# Designing a minibinder for phosphopantetheine adenylyltransferase

The target is phosphopantetheine adenylyltransferase from Chromobacterium violaceum.

Target sequence: MKRAVYAGSFDPVTNGHLWMIREAVELFDELIVAVGVNPDKHCTFSVDERVALLREVTSGFSKLRVDVFENQFLVNYAQSVGANYIVRGIRTASDYEYERTMRYINSDLHPDITTLFLLPPREYAEVSSTMVKGLIGPRGWEGVIRQYLPEPVYRKMLSMYSEQ

Starting binder sequence: MKLFTVEELVKMSPEDIYKAFKKGRATIEQAIRVLLYYENQGDYKSMYRLARLFDEDGVPLMWLLGTD

All structures and binding outcomes here are computational predictions, and none has been measured in an experiment.

## Trial 1: T67L

T67L, in the binder's C-terminal loop, is predicted to boost binding. Threonine lies against target G36 and N38 and hydrogen-bonds to target S9 through its backbone. Leucine keeps the packing and loses that bond, while binder Y48 gains a side-chain hydrogen bond to target N71. A larger nonpolar side chain may cover this target loop better. This design becomes the parent, the running best on which new mutations are made.

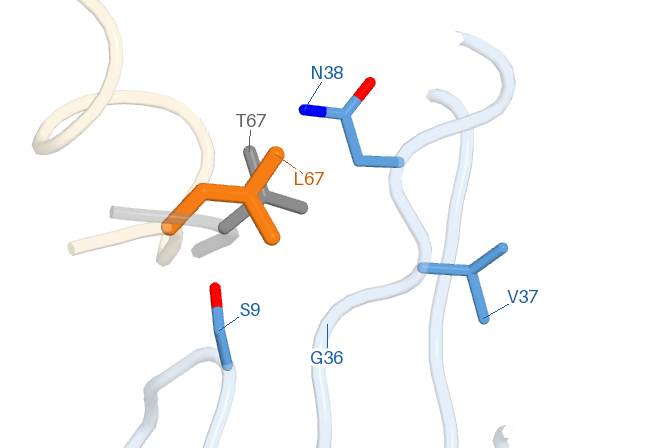
T67L with target S9, G36, V37 and N38, showing the old side chain in gray, the new one in orange and target residues in blue. Only one of the repeated predictions is pictured each time, with dashes for its possible hydrogen bonds; only those that persist from model to model count as bonds in the text.

## Trial 2: L64T

L64T, in binder helix 5, leaves predicted binding about the same. Both residues touch target F73 and M102 and form a backbone hydrogen bond with target L74. Threonine adds a hydrogen bond to target Y98 for no net gain. Leucine's full bulk appears unnecessary here, and the parent is kept.

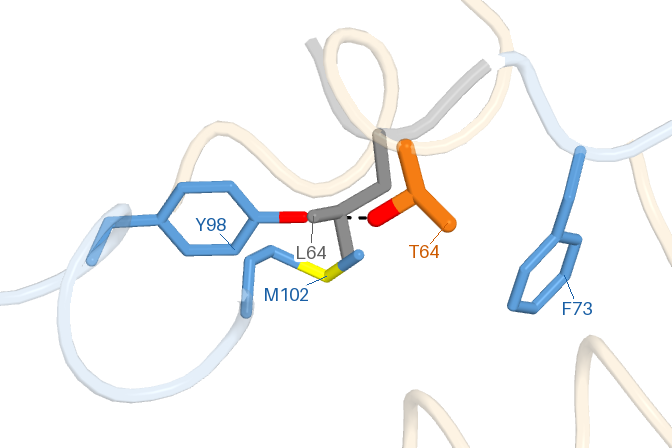
L64T with target F73, Y98 and M102.

## Trial 3: Y44Q

With Y44Q in helix 4, the design is a poorer predicted binder. Tyrosine rests against target N71. Glutamine also touches N71 and hydrogen-bonds to it, but binder Y48 loses its bond to that side chain. The aromatic ring may support this arrangement better than a flexible amide does. Y44 stays.

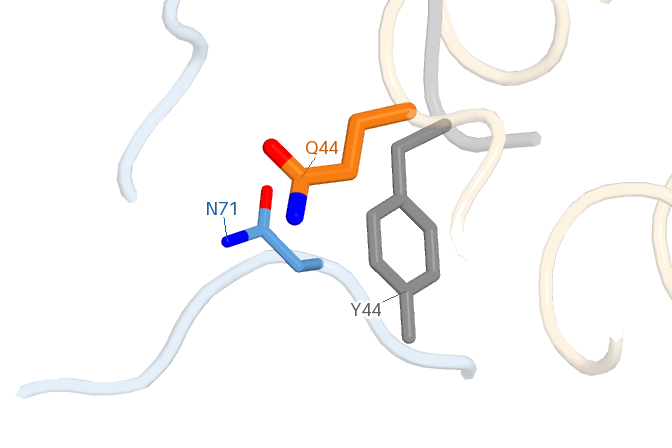
Y44Q with target N71.

## Trial 4: G66Q

G66Q, in the C-terminal loop, is predicted to diminish binding greatly. Glycine's backbone hydrogen bond with target G8 gives way to a glutamine contact with target L74. Binder Y48 also loses its bond to the backbone of target V37, and binder L64 loses target F73. A side chain here probably crowds the site and displaces its neighbors, so the mutation is discarded.

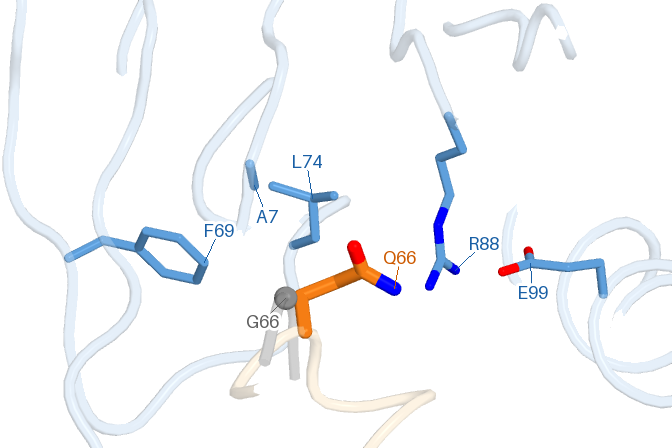
G66Q with target A7, F69, L74, R88 and E99.

## Trial 5: E39D

E39D, in helix 3, makes a much poorer predicted binder. Glutamate touches target Q72 and F73 and hydrogen-bonds to target N76 and the F73 backbone. Aspartate keeps those bonds but loses the F73 packing. Elsewhere, hydrogen bonds from binder Y48 to target N71 and from binder D68 to target S9 are lost. The shorter side chain may reach its partners only by shifting the binder. E39 is retained.

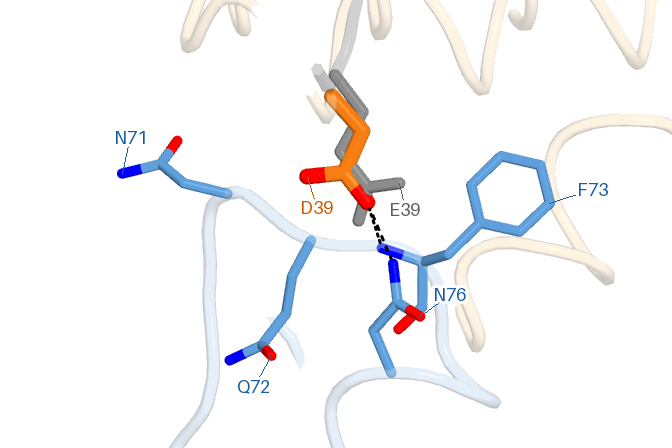
E39D with target N71, Q72, F73 and N76.

## Trial 6: E39Q

E39Q has little effect on predicted binding. Glutamine preserves the hydrogen bonds to target N76 and the F73 backbone. Like aspartate, it loses the F73 packing, so that loss alone is unlikely to explain E39D. Length and hydrogen bonding seem to matter more than negative charge. The parent is unchanged.

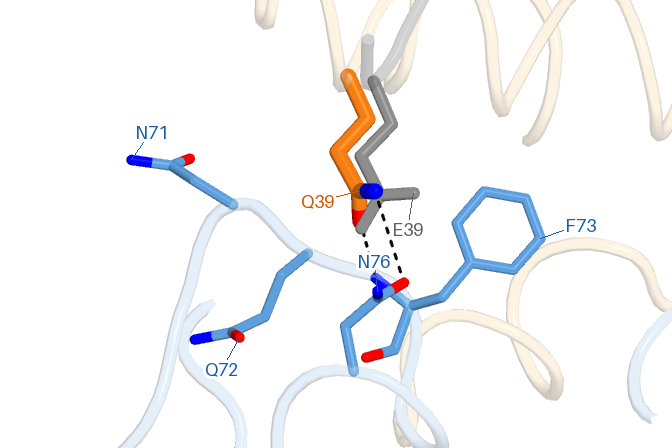
E39Q with target N71, Q72, F73 and N76.

## Trial 7: E39R

Placing arginine at the same position, E39R, is predicted to diminish binding sharply. Arginine touches target F73 but loses the Q72 contact and glutamate's hydrogen bonds. Its long side chain ends in hydrogen-bond donors, probably a poor match for a site that suits the acceptor oxygen of glutamate or glutamine. It is not adopted.

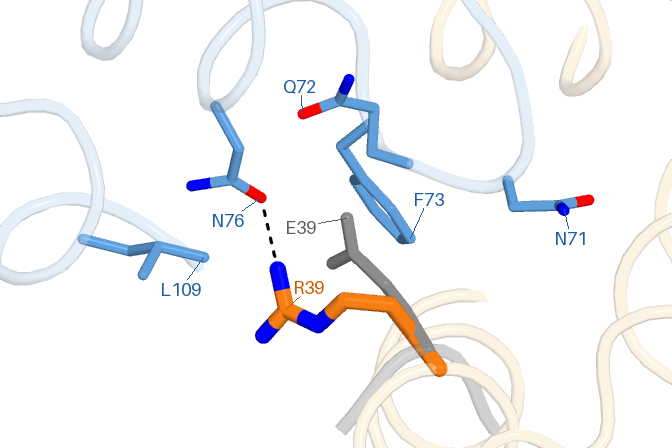
E39R with target N71, Q72, F73, N76 and L109.

## Trial 8: R52E+L64A

The combination R52E+L64A is a better predicted binder. In helix 4, R52 forms a salt bridge with target D40, whereas glutamate has no lasting partner on the target. Alanine at 64 retains leucine's contacts with target F73, M102 and L74. Meanwhile, binder I32 gains target M102, W63 gains target E99, and L67 gains target V37.

A smaller residue at 64 may let its neighbors settle closer, but neither mutation is tested alone, so neither can take the credit. Both enter the new parent.

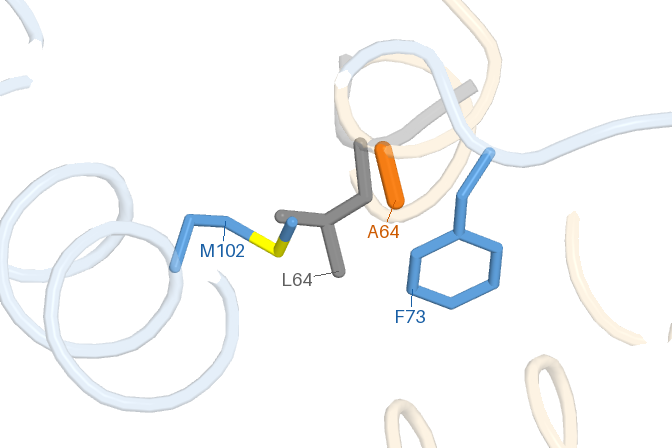
L64A with target F73 and M102.

## Trial 9: R33W+A64W

R33W+A64W is predicted to diminish binding substantially. In helix 3, tryptophan at 33 keeps the contact with target I105 and adds L109, but gives up arginine's salt bridge with target D108. Tryptophan at 64 keeps alanine's contacts and adds target E99. The lost charge pair, crowding at 64, or both could outweigh the added surface. Neither mutation is kept.

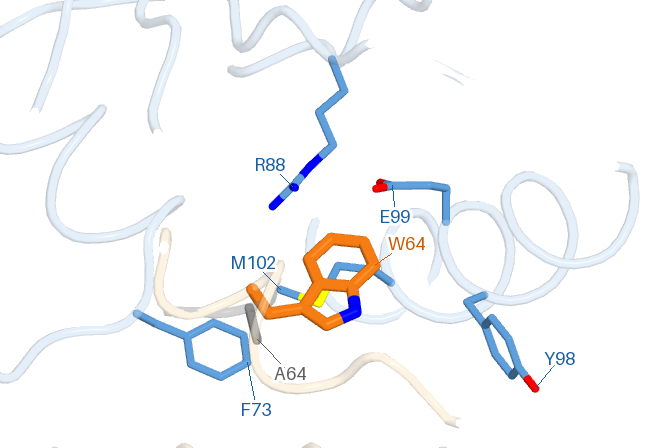
A64W with target F73, R88, Y98, E99 and M102.

## Trial 10: E39M+A64I

E39M+A64I yields a poorer predicted binder. Methionine still touches target Q72 and F73 but cannot supply glutamate's hydrogen bonds. Isoleucine at 64 retains target F73 and the L74 backbone bond while losing M102. The missing bonds at 39 fit the earlier trials, although the branched isoleucine may also contribute. The parent stands.

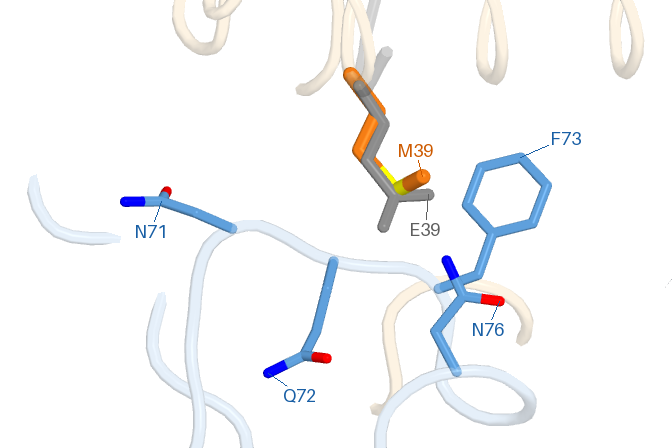
E39M with target N71, Q72, F73 and N76.

## Trial 11: L35W+G58I

Predicted binding is greatly diminished by L35W+G58I. In the parent, L35 in helix 3 lies against target F73, and G58 in a loop only grazes target Y98. The mutant cannot be placed reliably on the target, so its contacts offer no explanation. Tryptophan could overfill the interface, or isoleucine could strain a loop that needs glycine. Both are dropped.

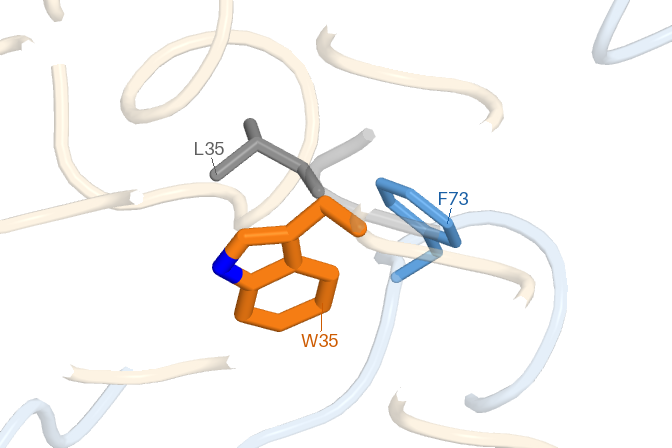
L35W with target F73.

## Trial 12: I32L

I32L, in helix 3, is predicted to boost binding. Isoleucine contacts target F73, M102 and I105. Leucine keeps M102 and I105 and exchanges F73 for Y98, so all its partners lie along one target helix. With its branch farther from the backbone, leucine may fit that hydrophobic face better, and it generally favors helices more than isoleucine does. This design becomes the parent.

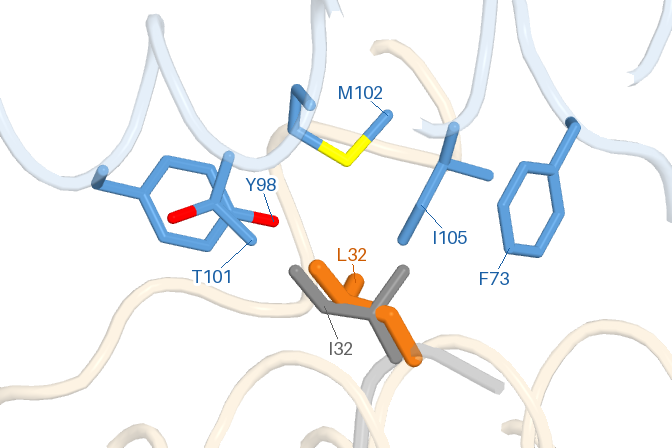
I32L with target F73, Y98, T101, M102 and I105.

## Trial 13: L61Q

L61Q, in helix 5, gives a far poorer predicted binder. Leucine only brushes target Y98, and glutamine makes no persistent target contact. Binder E29 loses target I105, and binder W63 loses target D95. So slight a direct contact hardly explains the drop, and leucine may instead help hold the binder's helices in place. L61 remains.

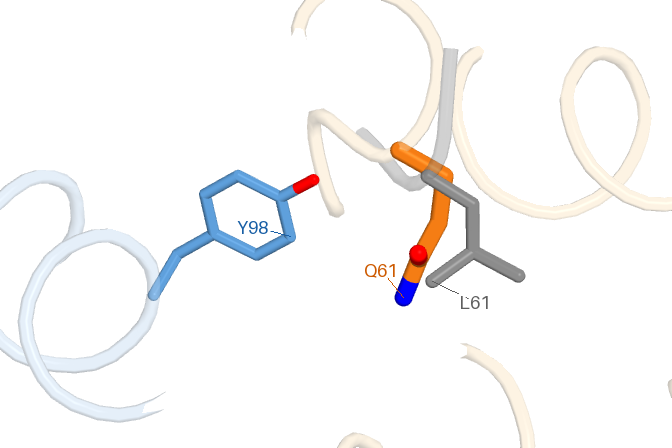
L61Q with target Y98.

## Trial 14: M1P

Predicted binding is essentially unchanged by M1P. Neither residue at the N-terminus engages the target. At the other end, binder D68 rearranges its hydrogen bonds with target S9 and loses its salt bridge with target R88, suggesting that this bridge is dispensable. The parent is kept.

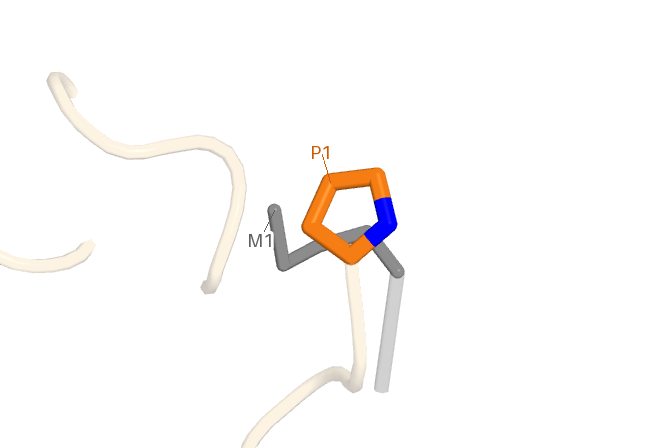
M1P, with no target residue close enough to be drawn.

## Trial 15: I28V

I28V, in helix 3, is about as good a predicted binder as the parent. Valine is one carbon smaller than isoleucine and still reaches target Y98. Either branched hydrophobic side chain appears sufficient against this ring, and I28 stays.

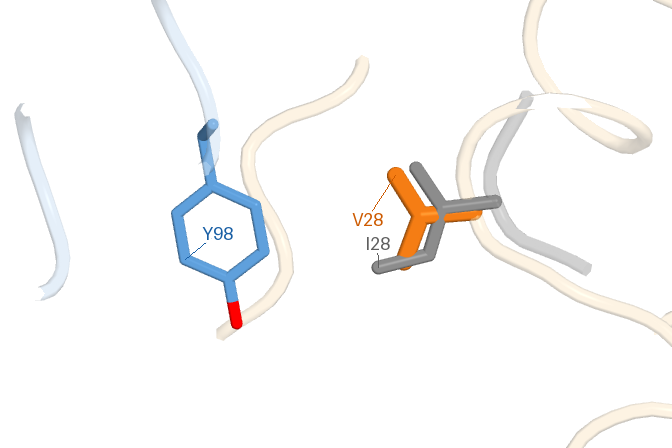
I28V with target Y98.

## Trial 16: D55T

D55T, in helix 4, makes no appreciable difference to predicted binding. Neither side chain has a lasting target contact. The binder's tail shifts, with G66 gaining a backbone bond to target G8 and D68 losing its salt bridge to target R88. The mutation is not carried forward.

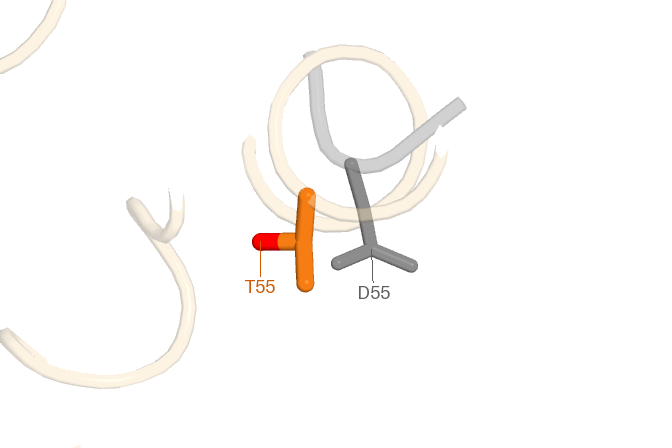
D55T, with no target residue close enough to be drawn.

## Trial 17: L35E

L35E is predicted to diminish binding severely. Glutamate touches target F73 just as leucine does, so the partner alone does not explain the result. The likely cost is burying a charged carboxylate against a nonpolar ring, without a compensating partner. Leucine is retained.

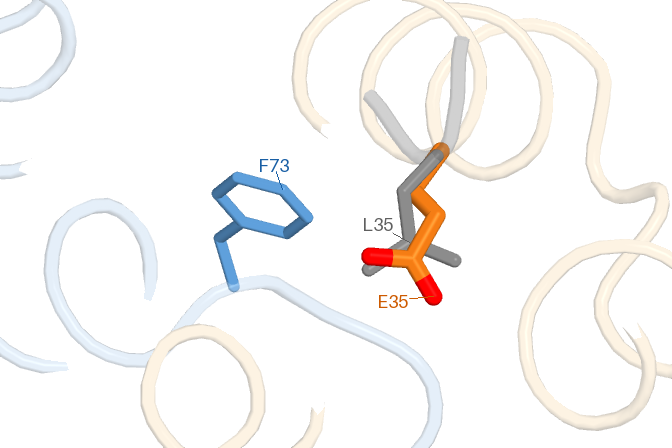
L35E with target F73.

## Trial 18: G66I

With G66I, the design is a much poorer predicted binder. Glycine sits lightly among target A7, G8, S9, G36, F69 and L74. Isoleucine presses against G36 and F69, while binder L67 leaves target G36, V37 and N38 for A7 and S9. Since polar glutamine also fares badly here, limited space or a need for glycine's backbone flexibility is the likely cause. G66 stays.

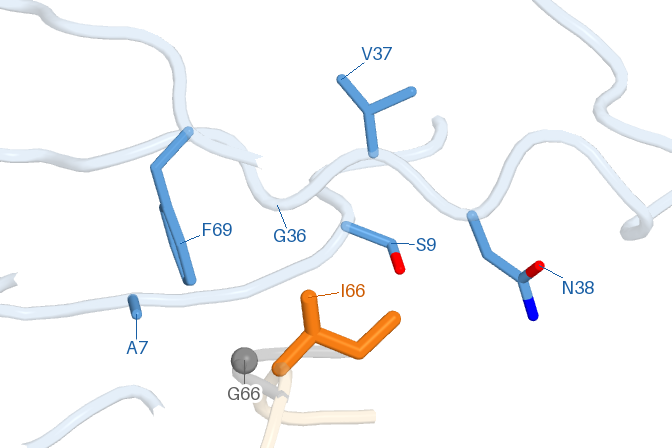
G66I with target A7, S9, G36, V37, N38 and F69.

## Trial 19: L61M

L61M leaves predicted binding roughly level. Methionine, like leucine, only skims target Y98. Set beside L61Q, this suggests that the position needs a hydrophobic side chain more than one exact shape. The parent is unchanged.

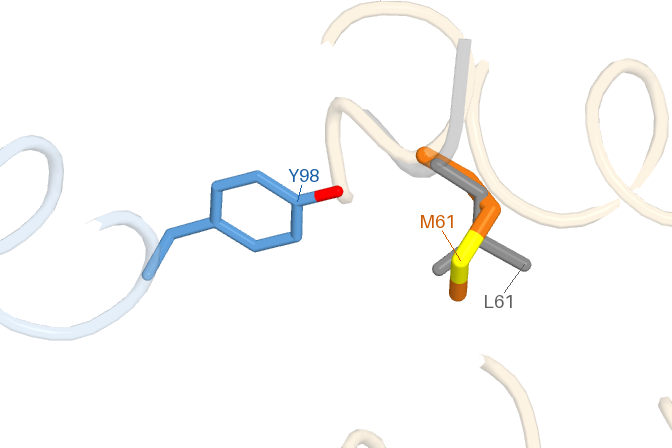
L61M with target Y98.

## The final design

The best design is the one from trial 12, carrying I32L+R52E+L64A+T67L. It is a far better predicted binder than the start, and its interface is modelled with confidence.

Final binder sequence: MKLFTVEELVKMSPEDIYKAFKKGRATIEQALRVLLYYENQGDYKSMYRLAELFDEDGVPLMWALGLD

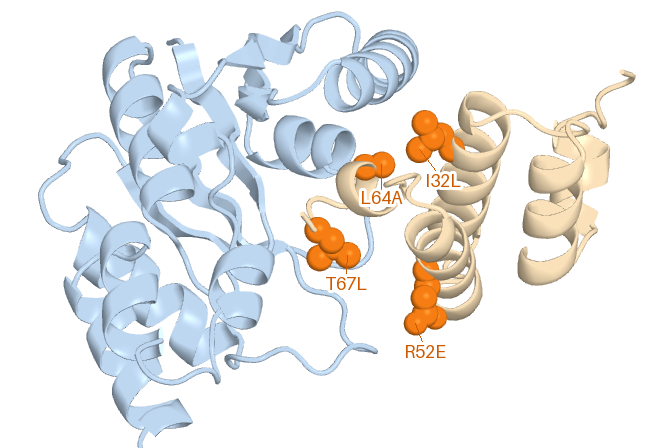
The final complex, with the target in pale blue, the binder in pale orange and side chains that differ from the start as orange spheres.

## What this target wants from a binder

The predictions favor hydrophobic coverage of target F73 and the helical face bearing Y98, M102 and I105. Binder positions 28, 32, 35, 36 and 63–65 supply much of it, though 36, 63 and 65 are not varied. Leucine is preferred to isoleucine at 32, and isoleucine or valine serves at 28. Position 35 favors leucine over a charged glutamate. At 64, alanine, threonine and leucine are all accommodated, while tryptophan and isoleucine appear only in unfavorable pairs. Behind this surface, 61 favors leucine or methionine over glutamine.

Around that patch, the predictions favor well-placed polar groups. Position 39 suits glutamate or glutamine, which reach target N76 and the F73 backbone; shorter aspartate and longer arginine are best avoided. Tyrosine is preferred to glutamine at 44, where it joins binder Y48 against target N71. Binder R33 pairs with target D108, though its contribution is not isolated, while the salt bridges to target D40 and R88 appear dispensable.

In the tail, the predictions favor glycine at 66, with no bulky replacement, and leucine at 67 against target G36, V37 and N38. Positions 1 and 55 tolerate the changes tried. Throughout, a new contact is a poor reason to keep a mutation if it crowds the interface or displaces well-seated neighbors.